Single Swaps in a Two-Helix Minibinder Against a DUF3572 Family Protein

An arginine stands out on this target's surface, because the binder met it with three acidic side chains at once. Around it lay mostly greasy and small residues, a surface that rewards close packing. The target was a DUF3572 family protein from Alphaproteobacteria, and the sequence shown may be one domain of it. Every structure and every outcome described here was computed, and none was measured.

Target sequence: MSIHNSPNLPNPEVIALKALGFLAQDGERFQRFLNLTGIELHAIRGAAADPAFLGGVLDHLLGDQTLLLVFAESEDLAPEQVARARRALPGAIA

Starting binder: MKKISKYFSKKKLKKLAQKKFKKKYKAAIRSLEKSKSSNDEEFKKVKRELIDFLVDYLEEILN

This is the structural model for those sequences.
Amino acid sequence: MSIHNSPNLPNPEVIALKALGFLAQDGERFQRFLNLTGIELHAIRGAAADPAFLGGVLDHLLGDQTLLLVFAESEDLAPEQVARARRALPGAIA
Amino acid sequence: MKKISKYFSKKKLKKLAQKKFKKKYKAAIRSLEKSKSSNDEEFKKVKRELIDFLVDYLEEILN
Repeated sequence: MSIHNSPNLPNPEVIALKALGFLAQDGERFQRFLNLTGIELHAIRGAAADPAFLGGVLDHLLGDQTLLLVFAESEDLAPEQVARARRALPGAIA
Repeated sequence: MKKISKYFSKKKLKKLAQKKFKKKYKAAIRSLEKSKSSNDEEFKKVKRELIDFLVDYLEEILN
């Protein structure tokens, strides 16, 4: 039996929510995320429903190669899938 | 510093919370993925539940 279940295009919001949960599993990682984004912890409750915020979570991972690789491995994703998910979510830039 | 207080260390309580978190987190992620296949209202509900769970946990361990 050598059948592989590899969904190549997971939902971008799901990937970003998994990234948020991944950061939450390590207090130091999450504190660094809060510090770099300037958001307060209690504000995440409202912000995380917003796809633009979720895009920012992926930006944090994409700007830290080691963190990105650990996350991608833990979720059985290719790093390129994380980058694709980021592009599918709202970002700044006008 | 370390006598009996080692017995009730914050590290032990934090480790227990992390173990409980991992179990609940895995279940929440499965629900999230299932809700994506169901309908938008279920996905929104499960997303909010996951977010609330994560924030509640973080408030517990970061303080």

The arginine was the target's Arg45. In the starting model, binder residues Asp52, Asp56 and Glu59 all formed salt bridges with it. The binder was a 63-residue minibinder with two helices that touched the target. On helix 1, Phe21, Tyr25, Ile29, Leu32 and Glu33 ran along target residues Gln25, Gly21, Lys18, Leu17 and Val14. On helix 2, Phe43 lay against target Glu13 and Val14, Lys47 paired with Glu13, and Ile51, Leu54, Val55, Leu58 and Leu62 filled greasy ground from Leu17 to Leu41. Each mutant below carried one swap and was compared with the current lead, which changed only when a mutant outperformed it.

The first mutant carried p.Leu62Ala, near the end of helix 2. Leu62 had rested against the target's Gly27. The mutant underperformed the starting design in silico, so the lead stayed as it was. Ala62 made no steady contact with the target, although binder Leu50 and Ile51 gained contacts with Leu17 and Ala49. Alanine was probably too short to replace the greasy surface that leucine had offered.

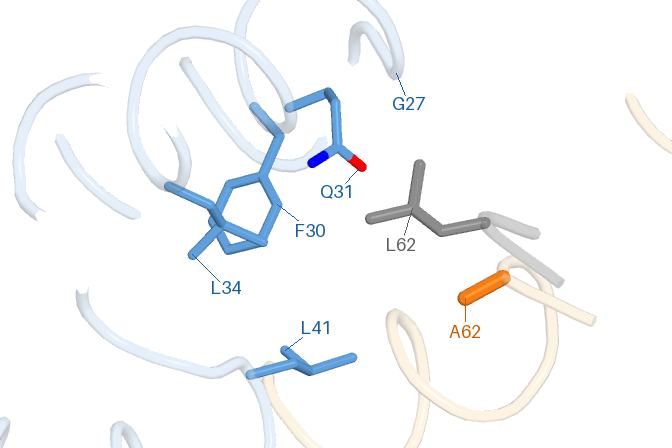
Close-up of p.Leu62Ala, with the old side chain in gray, the new one in orange and target residues including Gly27 and Phe30 in blue. Here and below, any dashes link polar atoms that lie close in one sampled model; some don't hold up in repeat predictions, and the text doesn't count them.

Next came p.Leu32Pro, in helix 1, where Leu32 had packed against the target's Val14 and Leu17. Predicted binding was greatly reduced, and the lead was kept. The model no longer placed the binder on the target with any confidence, so no new contacts could be read. Proline fits poorly inside a helix, and a disturbed helix 1 is the likely reason.

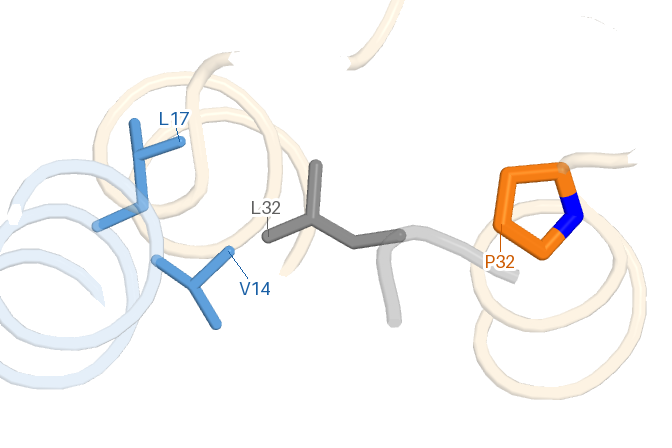
Close-up of p.Leu32Pro, laid onto the earlier design's pose, with target residues Val14 and Leu17.

The swap p.Tyr25Phe also fell in helix 1. Tyr25 had packed against the target's Gly21, and its side chain had hydrogen-bonded to the backbone of Lys18. This mutant outperformed the lead in silico and became the current lead. Phe25 kept the contact with Gly21 but gave up the hydrogen bond. Elsewhere the contacts shifted both ways: Phe21 reached Ala24 and Glu33 reached Val14, while Leu62 lost Gly27. Perhaps the greasier ring suited this spot better than one carrying a polar hydroxyl.

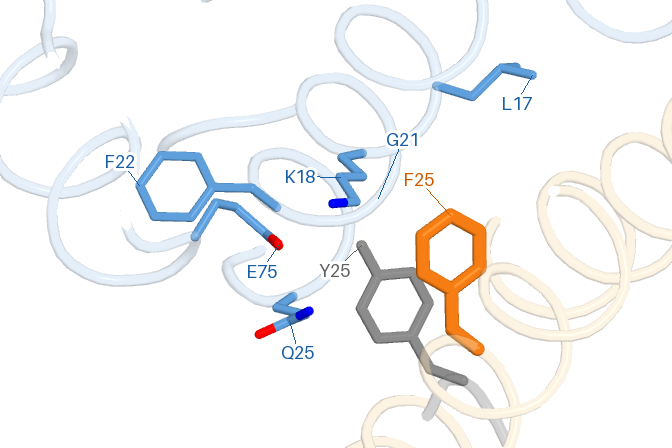
Close-up of p.Tyr25Phe, with target residues Lys18 and Gly21 among those drawn.

With Phe25 in place, p.Leu13Ser was tried early in helix 1. Leu13 had made no steady contact with the target. Predicted binding was essentially unchanged, and the lead stayed put. Ser13 made no steady contact either, which fits a position away from the interface.

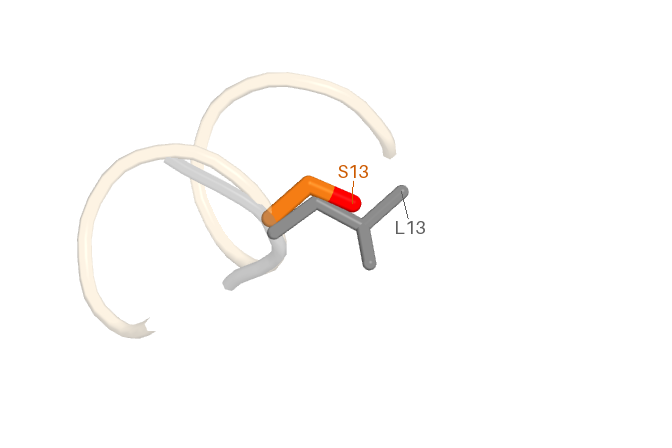
Close-up of p.Leu13Ser, with no target residue near enough to be drawn.

The mutant p.Glu33Gln altered a helix 1 residue that had packed against the target's Val14 and formed a salt bridge with its Lys18. In silico it performed about as well as the lead, which was not replaced. Gln33 still packed against Val14, but the salt bridge was gone. The charge pair apparently added little here, possibly because the retained packing mattered more.

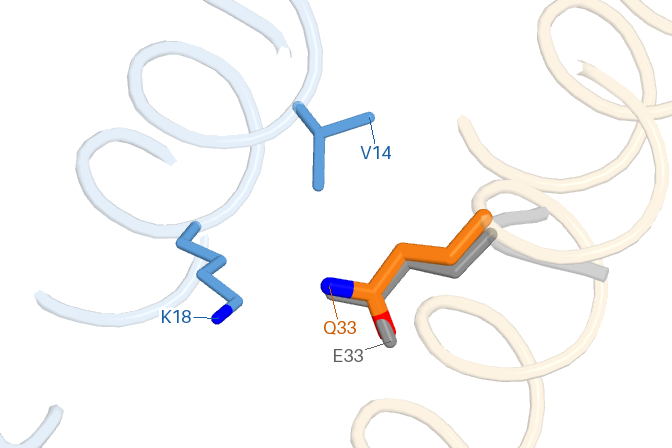
Close-up of p.Glu33Gln, with target residues Val14 and Lys18.

Position 25 was then revisited with p.Phe25Val. In the current lead, Phe25 had packed against the target's Gly21. The valine mutant was predicted to bind more weakly, and phenylalanine was retained. Val25 only grazed Gly21. Leu54 and Leu62 picked up contacts with Gly21 and Gly27, but Leu32 and Glu33 lost theirs with Val14, and Lys47 lost its hydrogen bond to the backbone of Ala49. Valine is greasy too, so the likely shortfall was its smaller size and lack of an aromatic ring.

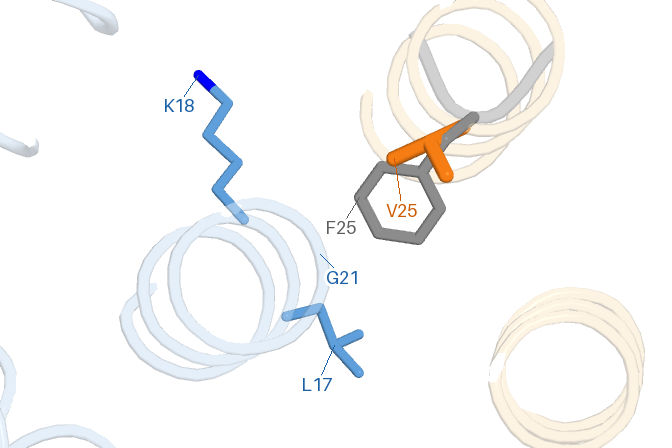
Close-up of p.Phe25Val, with target residues Leu17, Lys18 and Gly21.

One helical turn earlier, p.Phe21Ile replaced another aromatic residue. Phe21 had packed against the target's Ala24 and Gln25. This mutant underperformed by a wide margin in silico, leaving the lead unchanged. Ile21 held no steady contact with the target. New contacts appeared elsewhere, including a hydrogen bond between binder Ser38 and target Asn11, but they evidently did not make up the difference. The broad, flat ring of phenylalanine was probably what let this position reach its neighbors.

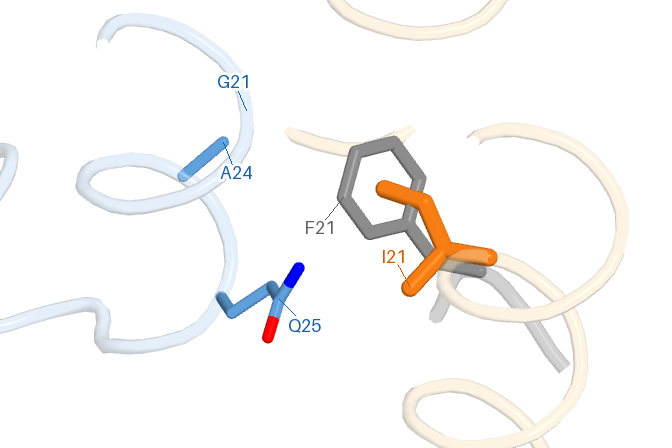
Close-up of p.Phe21Ile, with target residues Gly21, Ala24 and Gln25.

The swap p.Ile29Gln placed a polar side chain in the middle of helix 1's contact face. Ile29 had packed against the target's Lys18. Predicted binding dropped sharply, and the lead was kept. Gln29 still packed against Lys18, so the contacts alone do not explain the size of the loss. A polar amide replacing a greasy side chain is a plausible cause.

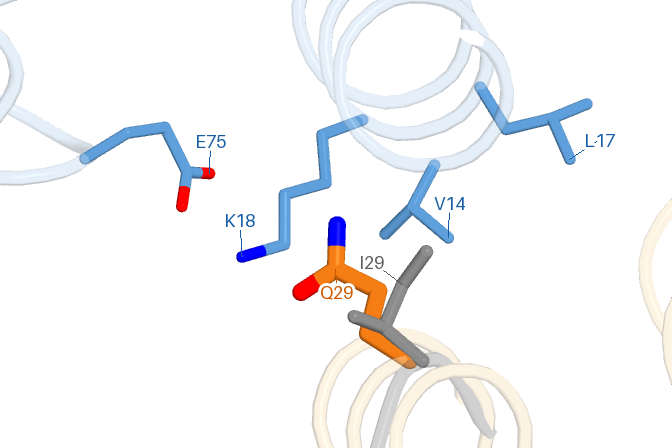
Close-up of p.Ile29Gln, with target residues Val14, Leu17 and Lys18 among those drawn.

The mutant p.Asp56Asn tested one of the three acids around the target's Arg45. Asp56 had formed a salt bridge with that arginine. Predicted binding was about the same, and the lead was not replaced. Asn56 made a hydrogen bond to Arg45 instead. Asparagine is neutral but still polar, which may be enough at a site where other acids serve the same arginine.

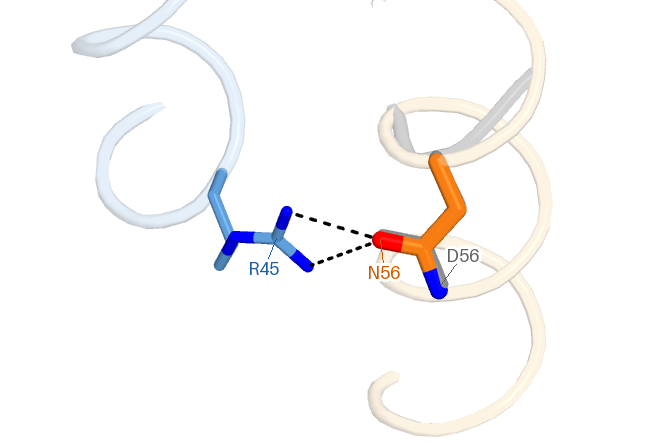
Close-up of p.Asp56Asn, with target residue Arg45.

Near the end of helix 2, p.Ile61Val shortened a side chain that had only brushed the target's Ala24. The mutant neither outperformed nor clearly underperformed the lead in silico, so the lead remained. Val61 made no steady contact, while binder Gln18 gained a hydrogen bond to the backbone of Gln25. So slight a touch probably left little to lose.

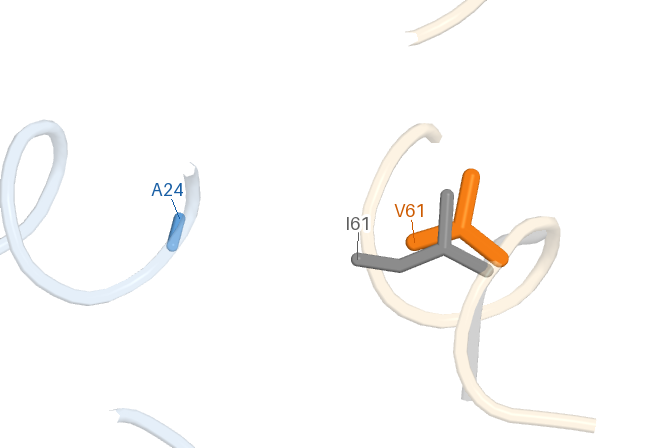
Close-up of p.Ile61Val, with target residue Ala24.

The swap p.Lys47Arg exchanged one positive side chain for another on helix 2. Lys47 had formed a salt bridge with the target's Glu13, packed against Leu17 and hydrogen-bonded to the backbone of Ala49. Predicted binding was unchanged for practical purposes, and the lead stood. Arg47 kept the salt bridge and packed against Glu13, Leu17 and Ala49, but lost the backbone hydrogen bond. Binder Arg48 gained one to the backbone of Arg45, while Leu50 and Ile51 lost contact with Leu17. Keeping the positive charge opposite Glu13 may account for the even result.

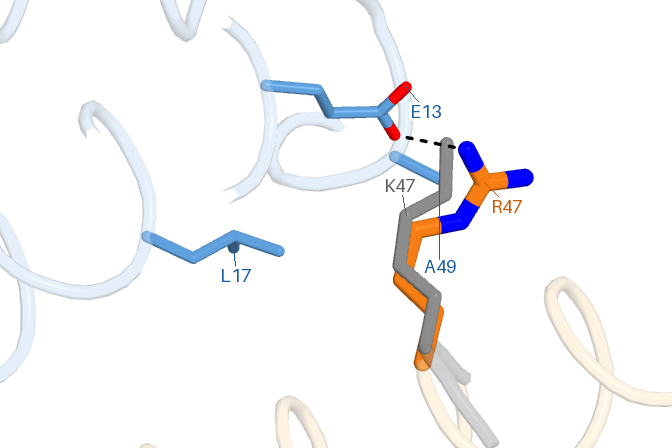
Close-up of p.Lys47Arg, with target residues Glu13, Leu17 and Ala49.

At the far end of helix 1, p.Lys36Ala removed a long, charged side chain. In the current lead, Lys36 had only grazed the target's Asn11. The mutant was predicted to bind more tightly and became the current lead, now carrying both Phe25 and Ala36. Ala36 also just grazed Asn11, so the contacts do not explain the gain. Losing a positive charge that had no partner on the target is one possible reason.

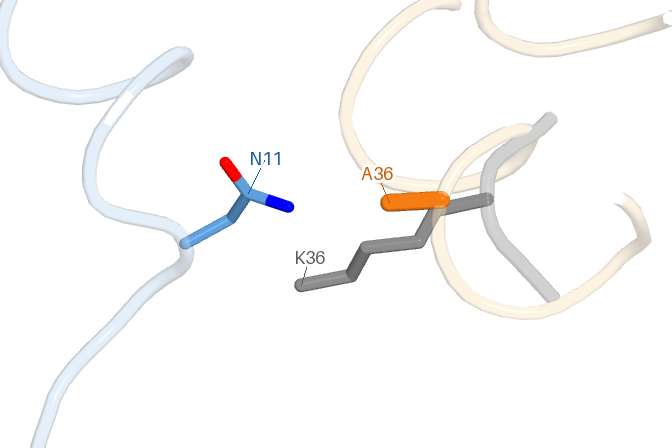
Close-up of p.Lys36Ala, with target residue Asn11.

Against this new lead, p.Lys12Glu reversed a charge early in helix 1. Lys12 had made no steady contact with the target. Predicted binding was about the same, and the lead was kept. Glu12 made no steady contact either, so even a reversed charge seemed to matter little this far from the interface.

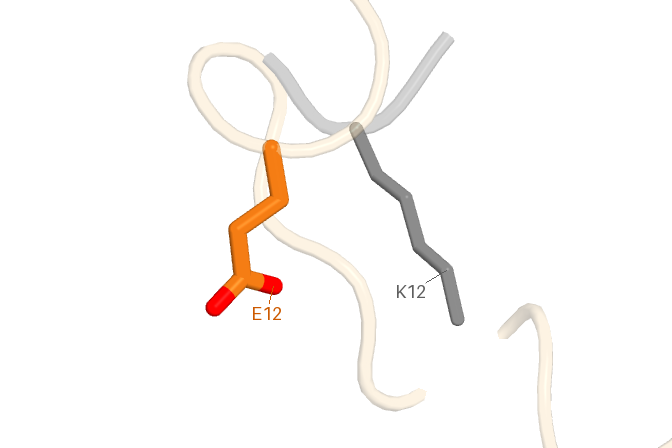
Close-up of p.Lys12Glu, with no target residue near enough to be drawn.

On helix 2, p.Leu58Tyr changed a residue that had packed against the target's Ala24, Phe30 and Leu41. This mutant was predicted to bind far more weakly, and Leu58 was retained. Tyr58 still met Phe30 and Leu41 and gained a hydrogen bond to Gln31, but it lost Ala24. Other contacts moved as well, with Leu32 leaving Val14 and Leu50 leaving Leu17. The larger, partly polar tyrosine probably fitted this greasy pocket badly, and one added hydrogen bond did not compensate.

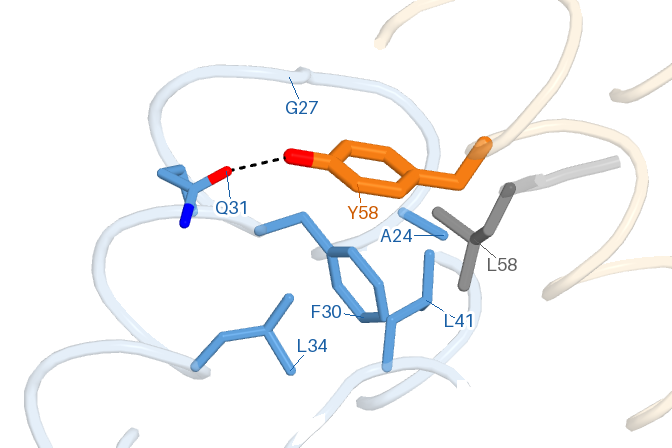
Close-up of p.Leu58Tyr, with target residues Ala24, Phe30, Gln31 and Leu41 among those drawn.

The swap p.Ile51Leu kept both greasiness and size and changed only the branching of the side chain. Ile51 had packed against the target's Leu17, Arg45, Ala48 and Ala49. The mutant underperformed in silico, and the lead remained. Leu51 packed against Ala48 alone. Leu54 gained Ala24, and Leu62 traded Phe30 for Gly27. Side-chain shape seems the likeliest reason, since little else differed.

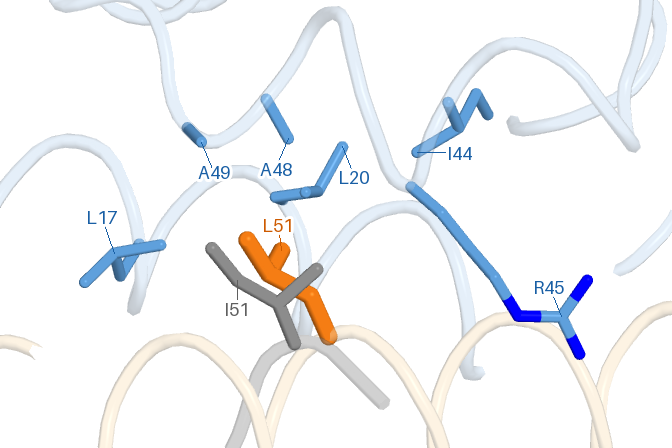
Close-up of p.Ile51Leu, with target residues Leu17, Arg45, Ala48 and Ala49 among those drawn.

Position 36 was tried again with p.Ala36Leu. Ala36 had barely met the target's Asn11. Predicted binding held level, and alanine stayed in the lead. Leu36 did pack against Asn11, yet the extra contact brought no visible benefit, perhaps because a greasy side chain gains little from a polar asparagine.

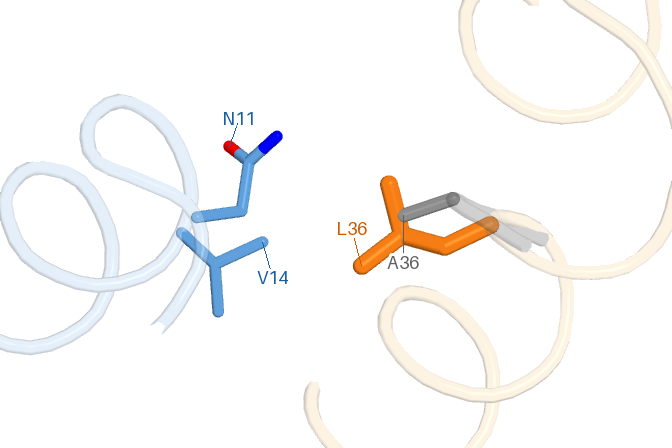
Close-up of p.Ala36Leu, with target residues Asn11 and Val14.

The swap p.Phe21Ile was then repeated, this time in the lead carrying Ala36. Phe21 had again packed against the target's Ala24 and Gln25. Once more predicted binding was greatly reduced, and phenylalanine was kept. Ile21 made no steady contact. Phe25 gained Leu17 and Lys18, and Ile29 gained Val14, while Leu32, Leu50 and Ile51 each lost a contact. The same loss in a second background strengthens the inference that this site favors an aromatic ring.

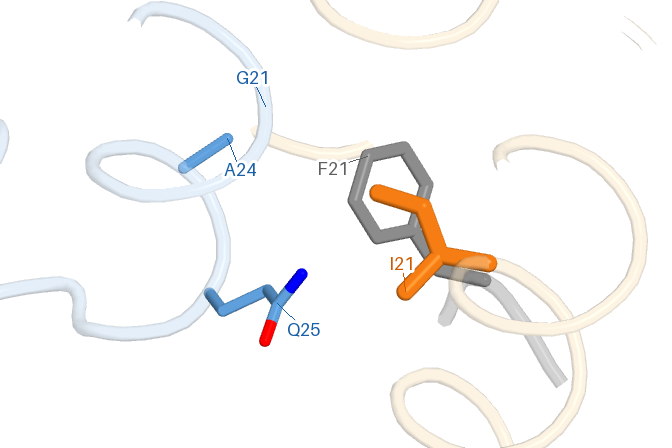
Close-up of p.Phe21Ile in the later lead, with target residues Gly21, Ala24 and Gln25.

The mutant p.Glu33Tyr returned to the residue that had packed against the target's Val14 and paired with its Lys18. It was predicted to bind more weakly than the lead, which was left in place. Tyr33 packed against Pro10 instead and lost both earlier contacts. The bulky ring probably could not sit where the slimmer glutamate had.

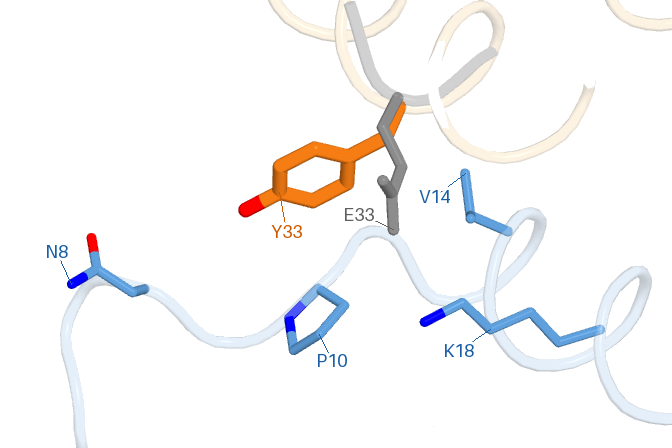
Close-up of p.Glu33Tyr, with target residues Pro10, Val14 and Lys18 among those drawn.

The best design overall was therefore the lead carrying p.Tyr25Phe and p.Lys36Ala. It outperformed the starting design by a wide margin in silico, and its interface was modelled with confidence.

Final binder: MKKISKYFSKKKLKKLAQKKFKKKFKAAIRSLEKSASSNDEEFKKVKRELIDFLVDYLEEILN

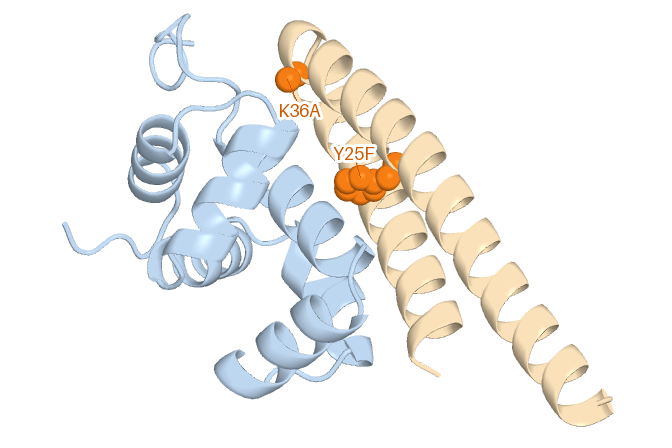
The whole final complex, with the target in pale blue, the binder in pale orange and the side chains that differ from the start, Phe25 and Ala36, as orange spheres.

For this target, the predictions favor a greasy, well-shaped core. On helix 1, they favor phenylalanine at 21, over Ala24 and Gln25, and at 25, over Gly21; isoleucine at 21 and valine at 25 both fared worse. Position 29 favors a greasy side chain over glutamine. On helix 2, isoleucine at 51, leucine at 58 and leucine at 62 were each preferred to the single alternative tried. Proline at 32 is best avoided.

The charged positions were more forgiving. Facing Glu13, lysine and arginine at 47 did equally well. Facing Arg45, asparagine could stand in for aspartate at 56, though Asp52 and Glu59 were never tested. At 33, glutamate and glutamine were about equal while tyrosine was worse, which points to keeping a side chain that can rest on Val14. At 36, alanine was preferred to lysine and leucine matched alanine, for reasons the contacts leave open. Positions 12 and 13, away from the target, tolerated the changes tried. The broad lesson is to protect the greasy contacts first, and not to expect an added hydrogen bond or an extra contact to improve predicted binding by itself.